The target was a nuclear transport factor 2 family protein from Micrococcales.

Target sequence: MTTAQRAVPGGTFAGQYHCCMDRAARIARFIDRQYVSDEGDVRQNVESLFAADLVYHTGEQTLSREDLVVIGTTVRATPQRSRYIEARDFEQQGDVVRWRLSAHLPATDSEDEDLHQESVVTALFGPDEKVIRVWSTPAA

Starting nanobody (VHH), numbered sequentially along the chain: QVQLQESGGGLVQAGGSLRLSCAASGSNIGNLRVTWYRQAPGKQREWVATMGPGDPTRYASSVEGRFTLSRDNAKNTVYLQMNSLKPEDTAVYYCNLKLGVFKYWGQGTQVTVSS

The two are predicted to dock like this:
């Protein structure tokens, strides 16, 4: 047994287990603050949840933590009321959280169509309670 | 904010060469997909070439063998070397950066190839 786990009456650390099981809630809060409510600084929100060595797989691309800051800034430049972003169906197994993401955003350039995305996203938490890996795949 | 600046366009005789540059700021392009498009007057924007990390560079059939993409990560810049230019290569050339599902465009640089 690790020294990080403390025994209490009843044999569990409910607060500790709830903290670890709150990873889905942290991701949901990040998505809301970063992309929906526009609360907090874009960079600070990203750095609060994601590790410096983040690897974010989007199929053919691998994105860094800095790329998420750029994406956050891009989303913030769109009209807030014209966005639709929903994260749902969260599942957590230990260090892994999986959810579905629906996103509809207005185009940022007149030569582009509005962005429509349906995806399944998986995040892996590392030892500092930050996300070190993300995989995003289109949803059928 | 991501900004892309194209340069290197101009007037050139058929058979000549030009090198276009796409300098990026606000994002490190070394690990990102960069694409060149072109648009001739009265025509739709046409894909020219794509360079991505880990992917083979791909070219439109109309330019393959004549155009070459390269990048200089220290300068955060992508180059399109255009050789054996033809009048039908005349267009405004646009650089495009793809970051996940998001696309960012430069303002374009004019290439005119005279016969």
């Amino acid at each position: 047994m690790t020294t990080a786990q403390r025994a209490v009456p009843g044999g569990t650390f409910a607060g500790q287990y709830h903290c670890c099981m709150d990873r889905a809630a942290r991701i949901a809060r990040f998505i809301d603050r970063q992309y929906v409510s526009d609360e907090g600084d874009v960079r600070q929100n990203v750095e609060s949840l994601f590790a410096a060595d983040l690897v974010y797989h989007t199929g053919e691309q691998t994105l860094s933590r800095e790329d998420l800051v750029v994406i956050g800034t891009t989303v913030r430049a769109t009209p807030q009321r014209s966005r639709y972003i929903e994260a749902r169906d969260f599942e957590q197994q230990g260090d892994v959280v999986r959810w579905r993401l629906s996103a509809h955003l207005p185009a940022t350039d007149s030569e582009d169509e509005d962005l429509h995305q349906e995806s399944v996203v998986t995040a892996l938490f590392g030892p500092d309670e930050k996300v070190i890996r993300v995989w995003s795949t289109p949803a059928a | 904010q991501v900004q892309l600046q194209e340069s290197g366009g101009g007037l050139v005789q058929a058979g000549g060469s030009l090198r276009l540059s796409c300098a990026a700021s606000g994002s490190n392009i070394g690990n990102l997909r960069v694409t060149w498009y072109r648009q001739a007057p009265g025509k739709q924007r046409e894909w020219v070439a794509t360079m991505g990390p880990g992917d083979p560079t791909r070219y439109a059939s109309s330019v393959e063998g004549r155009f070459t993409l390269s990048r200089d990560n220290a300068k955060n810049t992508v180059y399109l070397q255009m050789n054996s230019l033809k009048p039908e290569d005349t267009a405004v050339y646009y650089c495009n950066l793809k970051l996940g599902v998001f696309k960012y465009w430069g303002q374009g640089t004019q290439v005119t190839v005279s016969s």

All structures and binding effects described here were computed, not measured.

The first variant combined D55->G in CDR2 with L99->I in CDR3. D55 had no stable contact, while L99 lay against target D67, V70 and I71. The pair was predicted to benefit binding, and this variant became the reference. I99 kept the same partners and G55 had none, but binder S27 gained a hydrogen bond to target D67, and binder P53 and Y104 met target E60 and V70, respectively. Branching nearer the backbone may have seated CDR3 better, although neither edit was tested alone.

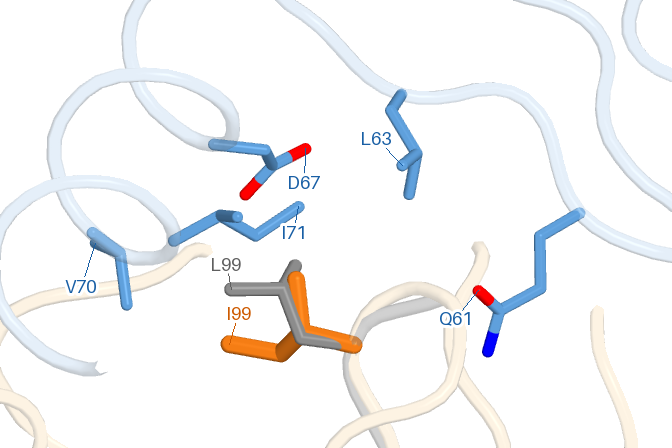
L99->I beside target D67, V70 and I71, with the old side chain gray, the new one orange and target residues blue. Throughout, dashed lines are the polar contacts of just the one model drawn; some don't hold up in repeat predictions, and the text doesn't count them.

L32->V in CDR1 accompanied F102->E in CDR3. L32 grazed target Q61 and L63, and F102 nestled among target I71, T74, V75 and L115. Predicted binding fell far below the reference's, with no reliable bound arrangement. Placing a charge in this largely nonpolar patch was a likely cause.

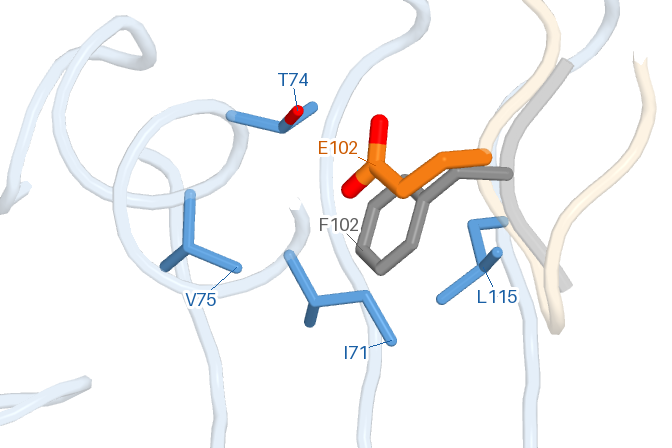
F102->E, overlaid on the reference pose, with target I71, T74, V75 and L115.

G100->H and Y104->R both altered CDR3. G100 formed a backbone hydrogen bond to target Q61, while Y104 touched target V70 and hydrogen-bonded to target T74. Modelled binding worsened. H100 kept the backbone bond and reached target Y56, T58 and I71, but R104 had no lasting contact. Losing the tyrosine's interactions may have outweighed the histidine's additions.

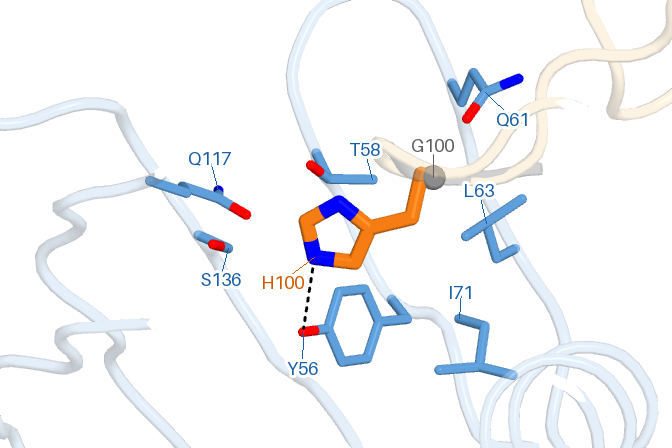
G100->H with target Y56, T58, Q61 and I71.

G26->T, P53->T and I99->R changed one residue in each CDR. G26 skimmed target V70, P53 rested on target E60, and I99 contacted target D67, V70 and I71. Binding after these edits was computed to be greatly reduced, and the nanobody could not be placed with confidence. Arginine may have suited the nonpolar helix face poorly, despite the nearby acid.

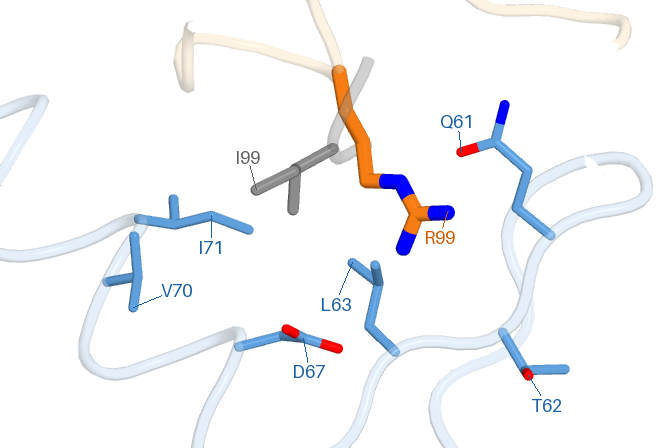
I99->R with target L63, D67, V70 and I71.

S27->K in CDR1 came with G100->T and F102->H. S27 and G100 hydrogen-bonded to target D67 and Q61, respectively, and F102 occupied the nonpolar patch. The combination was predicted to be highly detrimental, leaving the complex undefined. A more polar ring at 102 or crowding at 100 could have been responsible.

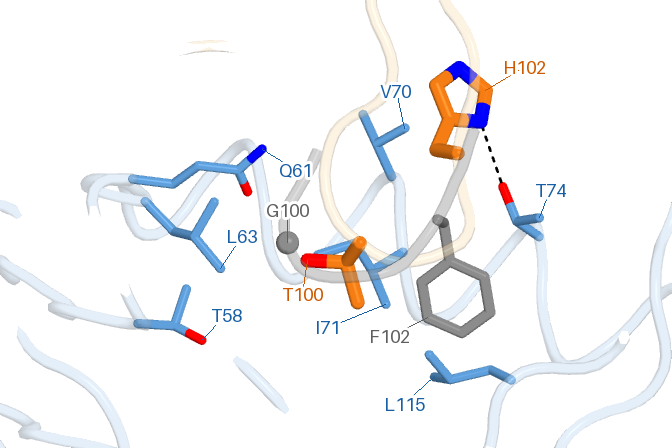
F102->H and G100->T with target Q61, I71, T74 and L115.

Another variant carried G52->S in CDR2 with V101->F and F102->V in CDR3. G52 had no stable partner, V101 touched target L115, and F102 covered the adjoining patch. It underperformed the reference in predicted binding. S52 hydrogen-bonded to target E60 and F101 reached target I71, V75, L105 and L115, but V102 retained only target I71 and T74. Framework contacts formed with target D109 and E111, while some contacts with target D67 and V70 disappeared. Moving the ring by one position may have shifted the binder along the helix.

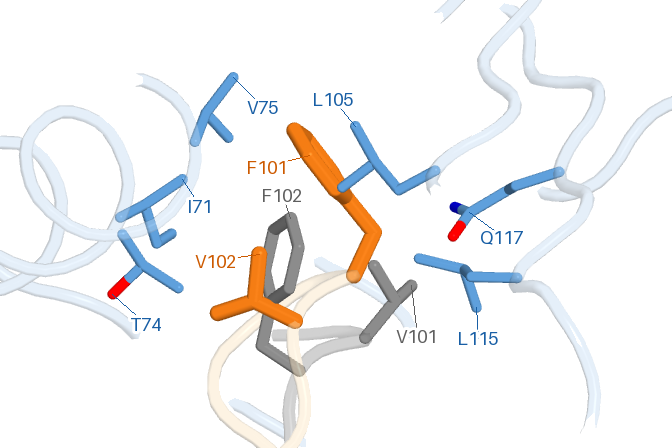
F102->V and V101->F with target I71, T74, V75, L105 and L115.

G100->V and Y104->R replaced the residues bonded to target Q61 and T74. Predicted binding worsened sharply, and no dependable pose emerged. Y104->R had fared less badly alongside H100, so valine was the poorer choice at 100, perhaps because its branching crowded the backbone near target Q61.

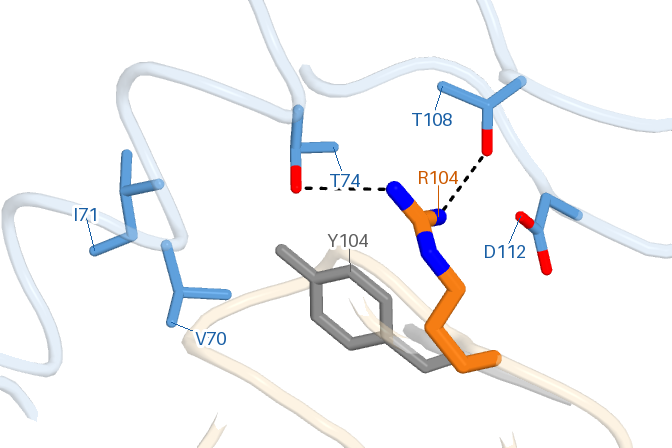
Y104->R with target V70, I71, T74, T108 and D112.

I99->P and F102->H altered two side chains that shared target I71. Afterward, expected binding was much reduced, with no trustworthy placement. Proline may have distorted CDR3, and histidine offered less nonpolar surface than phenylalanine.

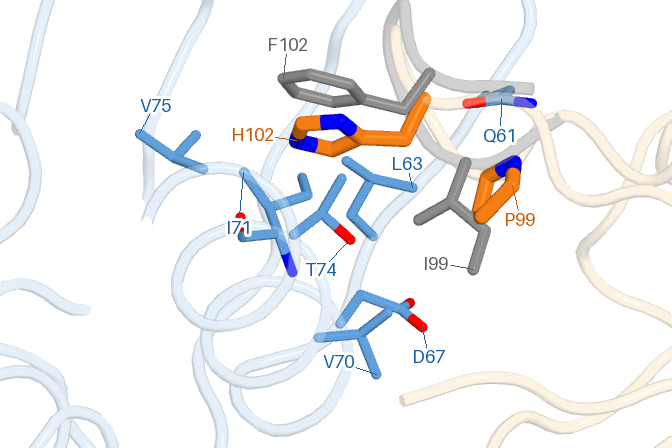
F102->H and I99->P, overlaid on the reference pose, with target D67, V70, I71, T74 and V75.

L32->H was combined with V101->E and K103->H. L32 brushed target Q61 and L63, V101 leaned on target L115, and K103 in CDR3 just reached target D112. The edits were beneficial for predicted binding, and the variant became the reference. H32 hydrogen-bonded to target D67, while E101 and H103 kept their predecessors' contacts. Binder S27 and K98 lost their bonds to target D67 and Q61, and binder Y104 left target V70. Pairing histidine with the helix's aspartate plausibly helped, but its contribution was not isolated.

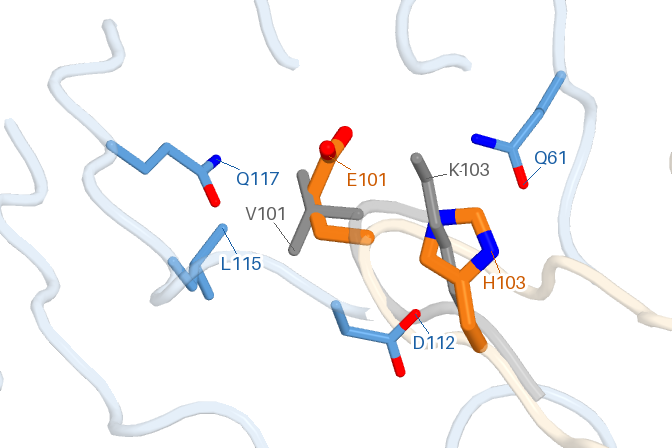
V101->E and K103->H with target Q61, D112, L115 and Q117.

G26->Y and R33->S in CDR1 were joined by G100->R. G26 grazed target V70, R33 formed a salt bridge with target E60, and G100 bonded to target Q61. The variant's computed binding badly underperformed the reference, and its position was uncertain. Removing the charge pair or adding bulk in place of either glycine could explain this.

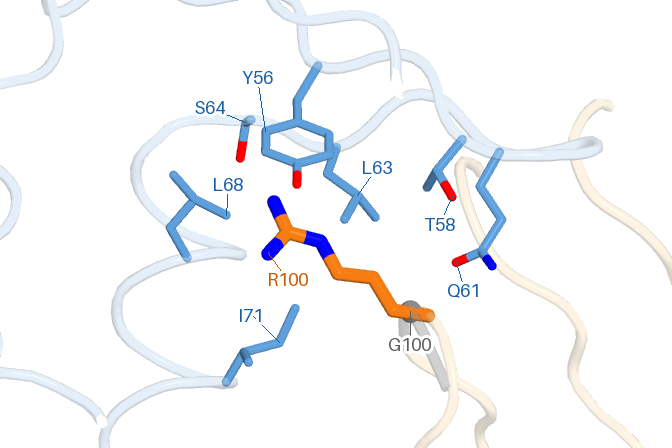
G100->R, overlaid on the reference pose, with target Y56, T58, Q61, L63 and I71.

E101->F and Y104->W enlarged residues that touched target L115 and T74, respectively. Binding was predicted to worsen. F101 added target Q117, and W104 lay across target V70 and T74 without the tyrosine's hydrogen bond. Binder F102 and H103 reached target T108, while framework R45 lost its packing against target E111. The added aromatic surface apparently did not repay these losses.

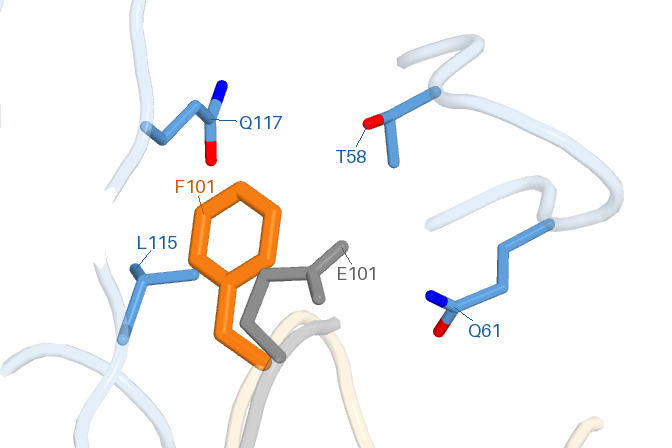
E101->F with target T58, Q61, L115 and Q117.

I99->K, E101->V and F102->D changed the CDR3 stretch spanning the target's helix and L115. Binding after the edits was modelled as severely reduced, without a credible complex. Since valine at 101 had been tolerated earlier, the new charges near target I71 were the likelier cause.

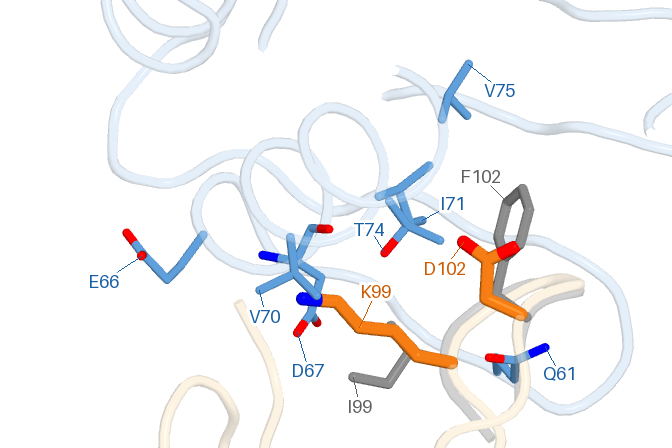
F102->D and I99->K, overlaid on the reference pose, with target D67, V70, I71, T74 and V75.

N28->T changed a CDR1 residue with no stable contact, and E101->D shortened the acid beside target L115. For predicted binding the pair was about neutral, and the reference was retained. T28 remained unengaged, D101 still touched target L115, and binder S27 met target V70. The acid's length seemed to matter little.

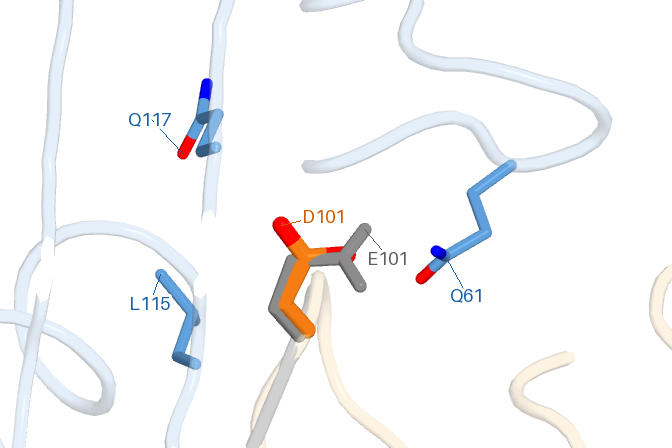
E101->D with target Q61, L115 and Q117.

R33->L, F102->P and Y104->F replaced the partners of target E60, the nonpolar patch and target T74. The variant trailed the reference by far in predicted binding and found no convincing pose. The simultaneous loss of a charge, a packed ring and a hydrogen-bonding hydroxyl was probably too costly.

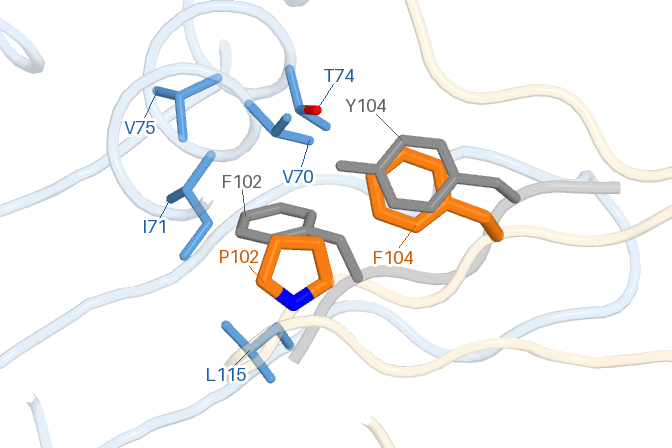
F102->P and Y104->F with target V70, I71, T74, V75 and L115.

G52->S, G54->S and R58->S put serines at CDR2 positions that lacked stable target contacts. Predicted binding improved, and the variant became the reference. S52 only brushed target E60, and S54 and S58 stayed unengaged, so the contacts did not explain the gain.

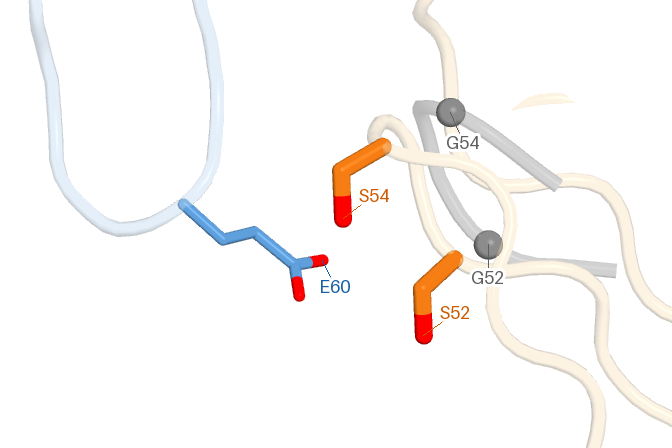
G52->S and G54->S with target E60.

This variant was the best overall, carrying L32->H, G52->S, G54->S, D55->G, R58->S, L99->I, V101->E and K103->H. Its predicted binding was far better than that of the starting nanobody, and its interface was modelled with confidence.

Final sequence: QVQLQESGGGLVQAGGSLRLSCAASGSNIGNHRVTWYRQAPGKQREWVATMSPSGPTSYASSVEGRFTLSRDNAKNTVYLQMNSLKPEDTAVYYCNLKIGEFHYWGQGTQVTVSS

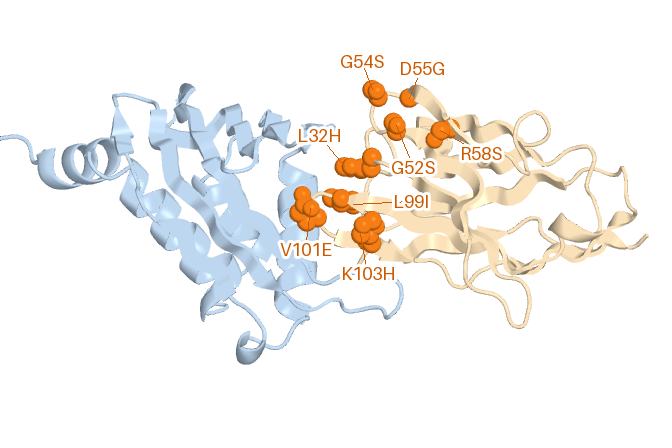
The final complex, with the target pale blue, the binder pale orange and side chains that differ from the start as orange spheres.

The predictions favored a binder whose CDR3 covered the target's helix with nonpolar side chains: isoleucine at 99 against target I71, phenylalanine at 102 among target I71, T74, V75, L105 and L115, and tyrosine at 104, which also hydrogen-bonded to target T74. Glycine was preferred at 100, where the backbone bonded to target Q61, whereas 101 accepted valine or an acid. Around this core, the target's acidic residues found partners: binder H32 with target D67, binder R33 with target E60, and binder R45, H103 and W105 with the target loop bearing D109, E111 and D112. Small residues suited the edited CDR2 positions, for unclear reasons.

The predictions disfavored variants with a positive charge or proline at 99, a side chain at 100, phenylalanine at 101, or any tested replacement of binder R33, F102 or Y104. Because every variant combined edits, these preferences for individual positions remained inferences.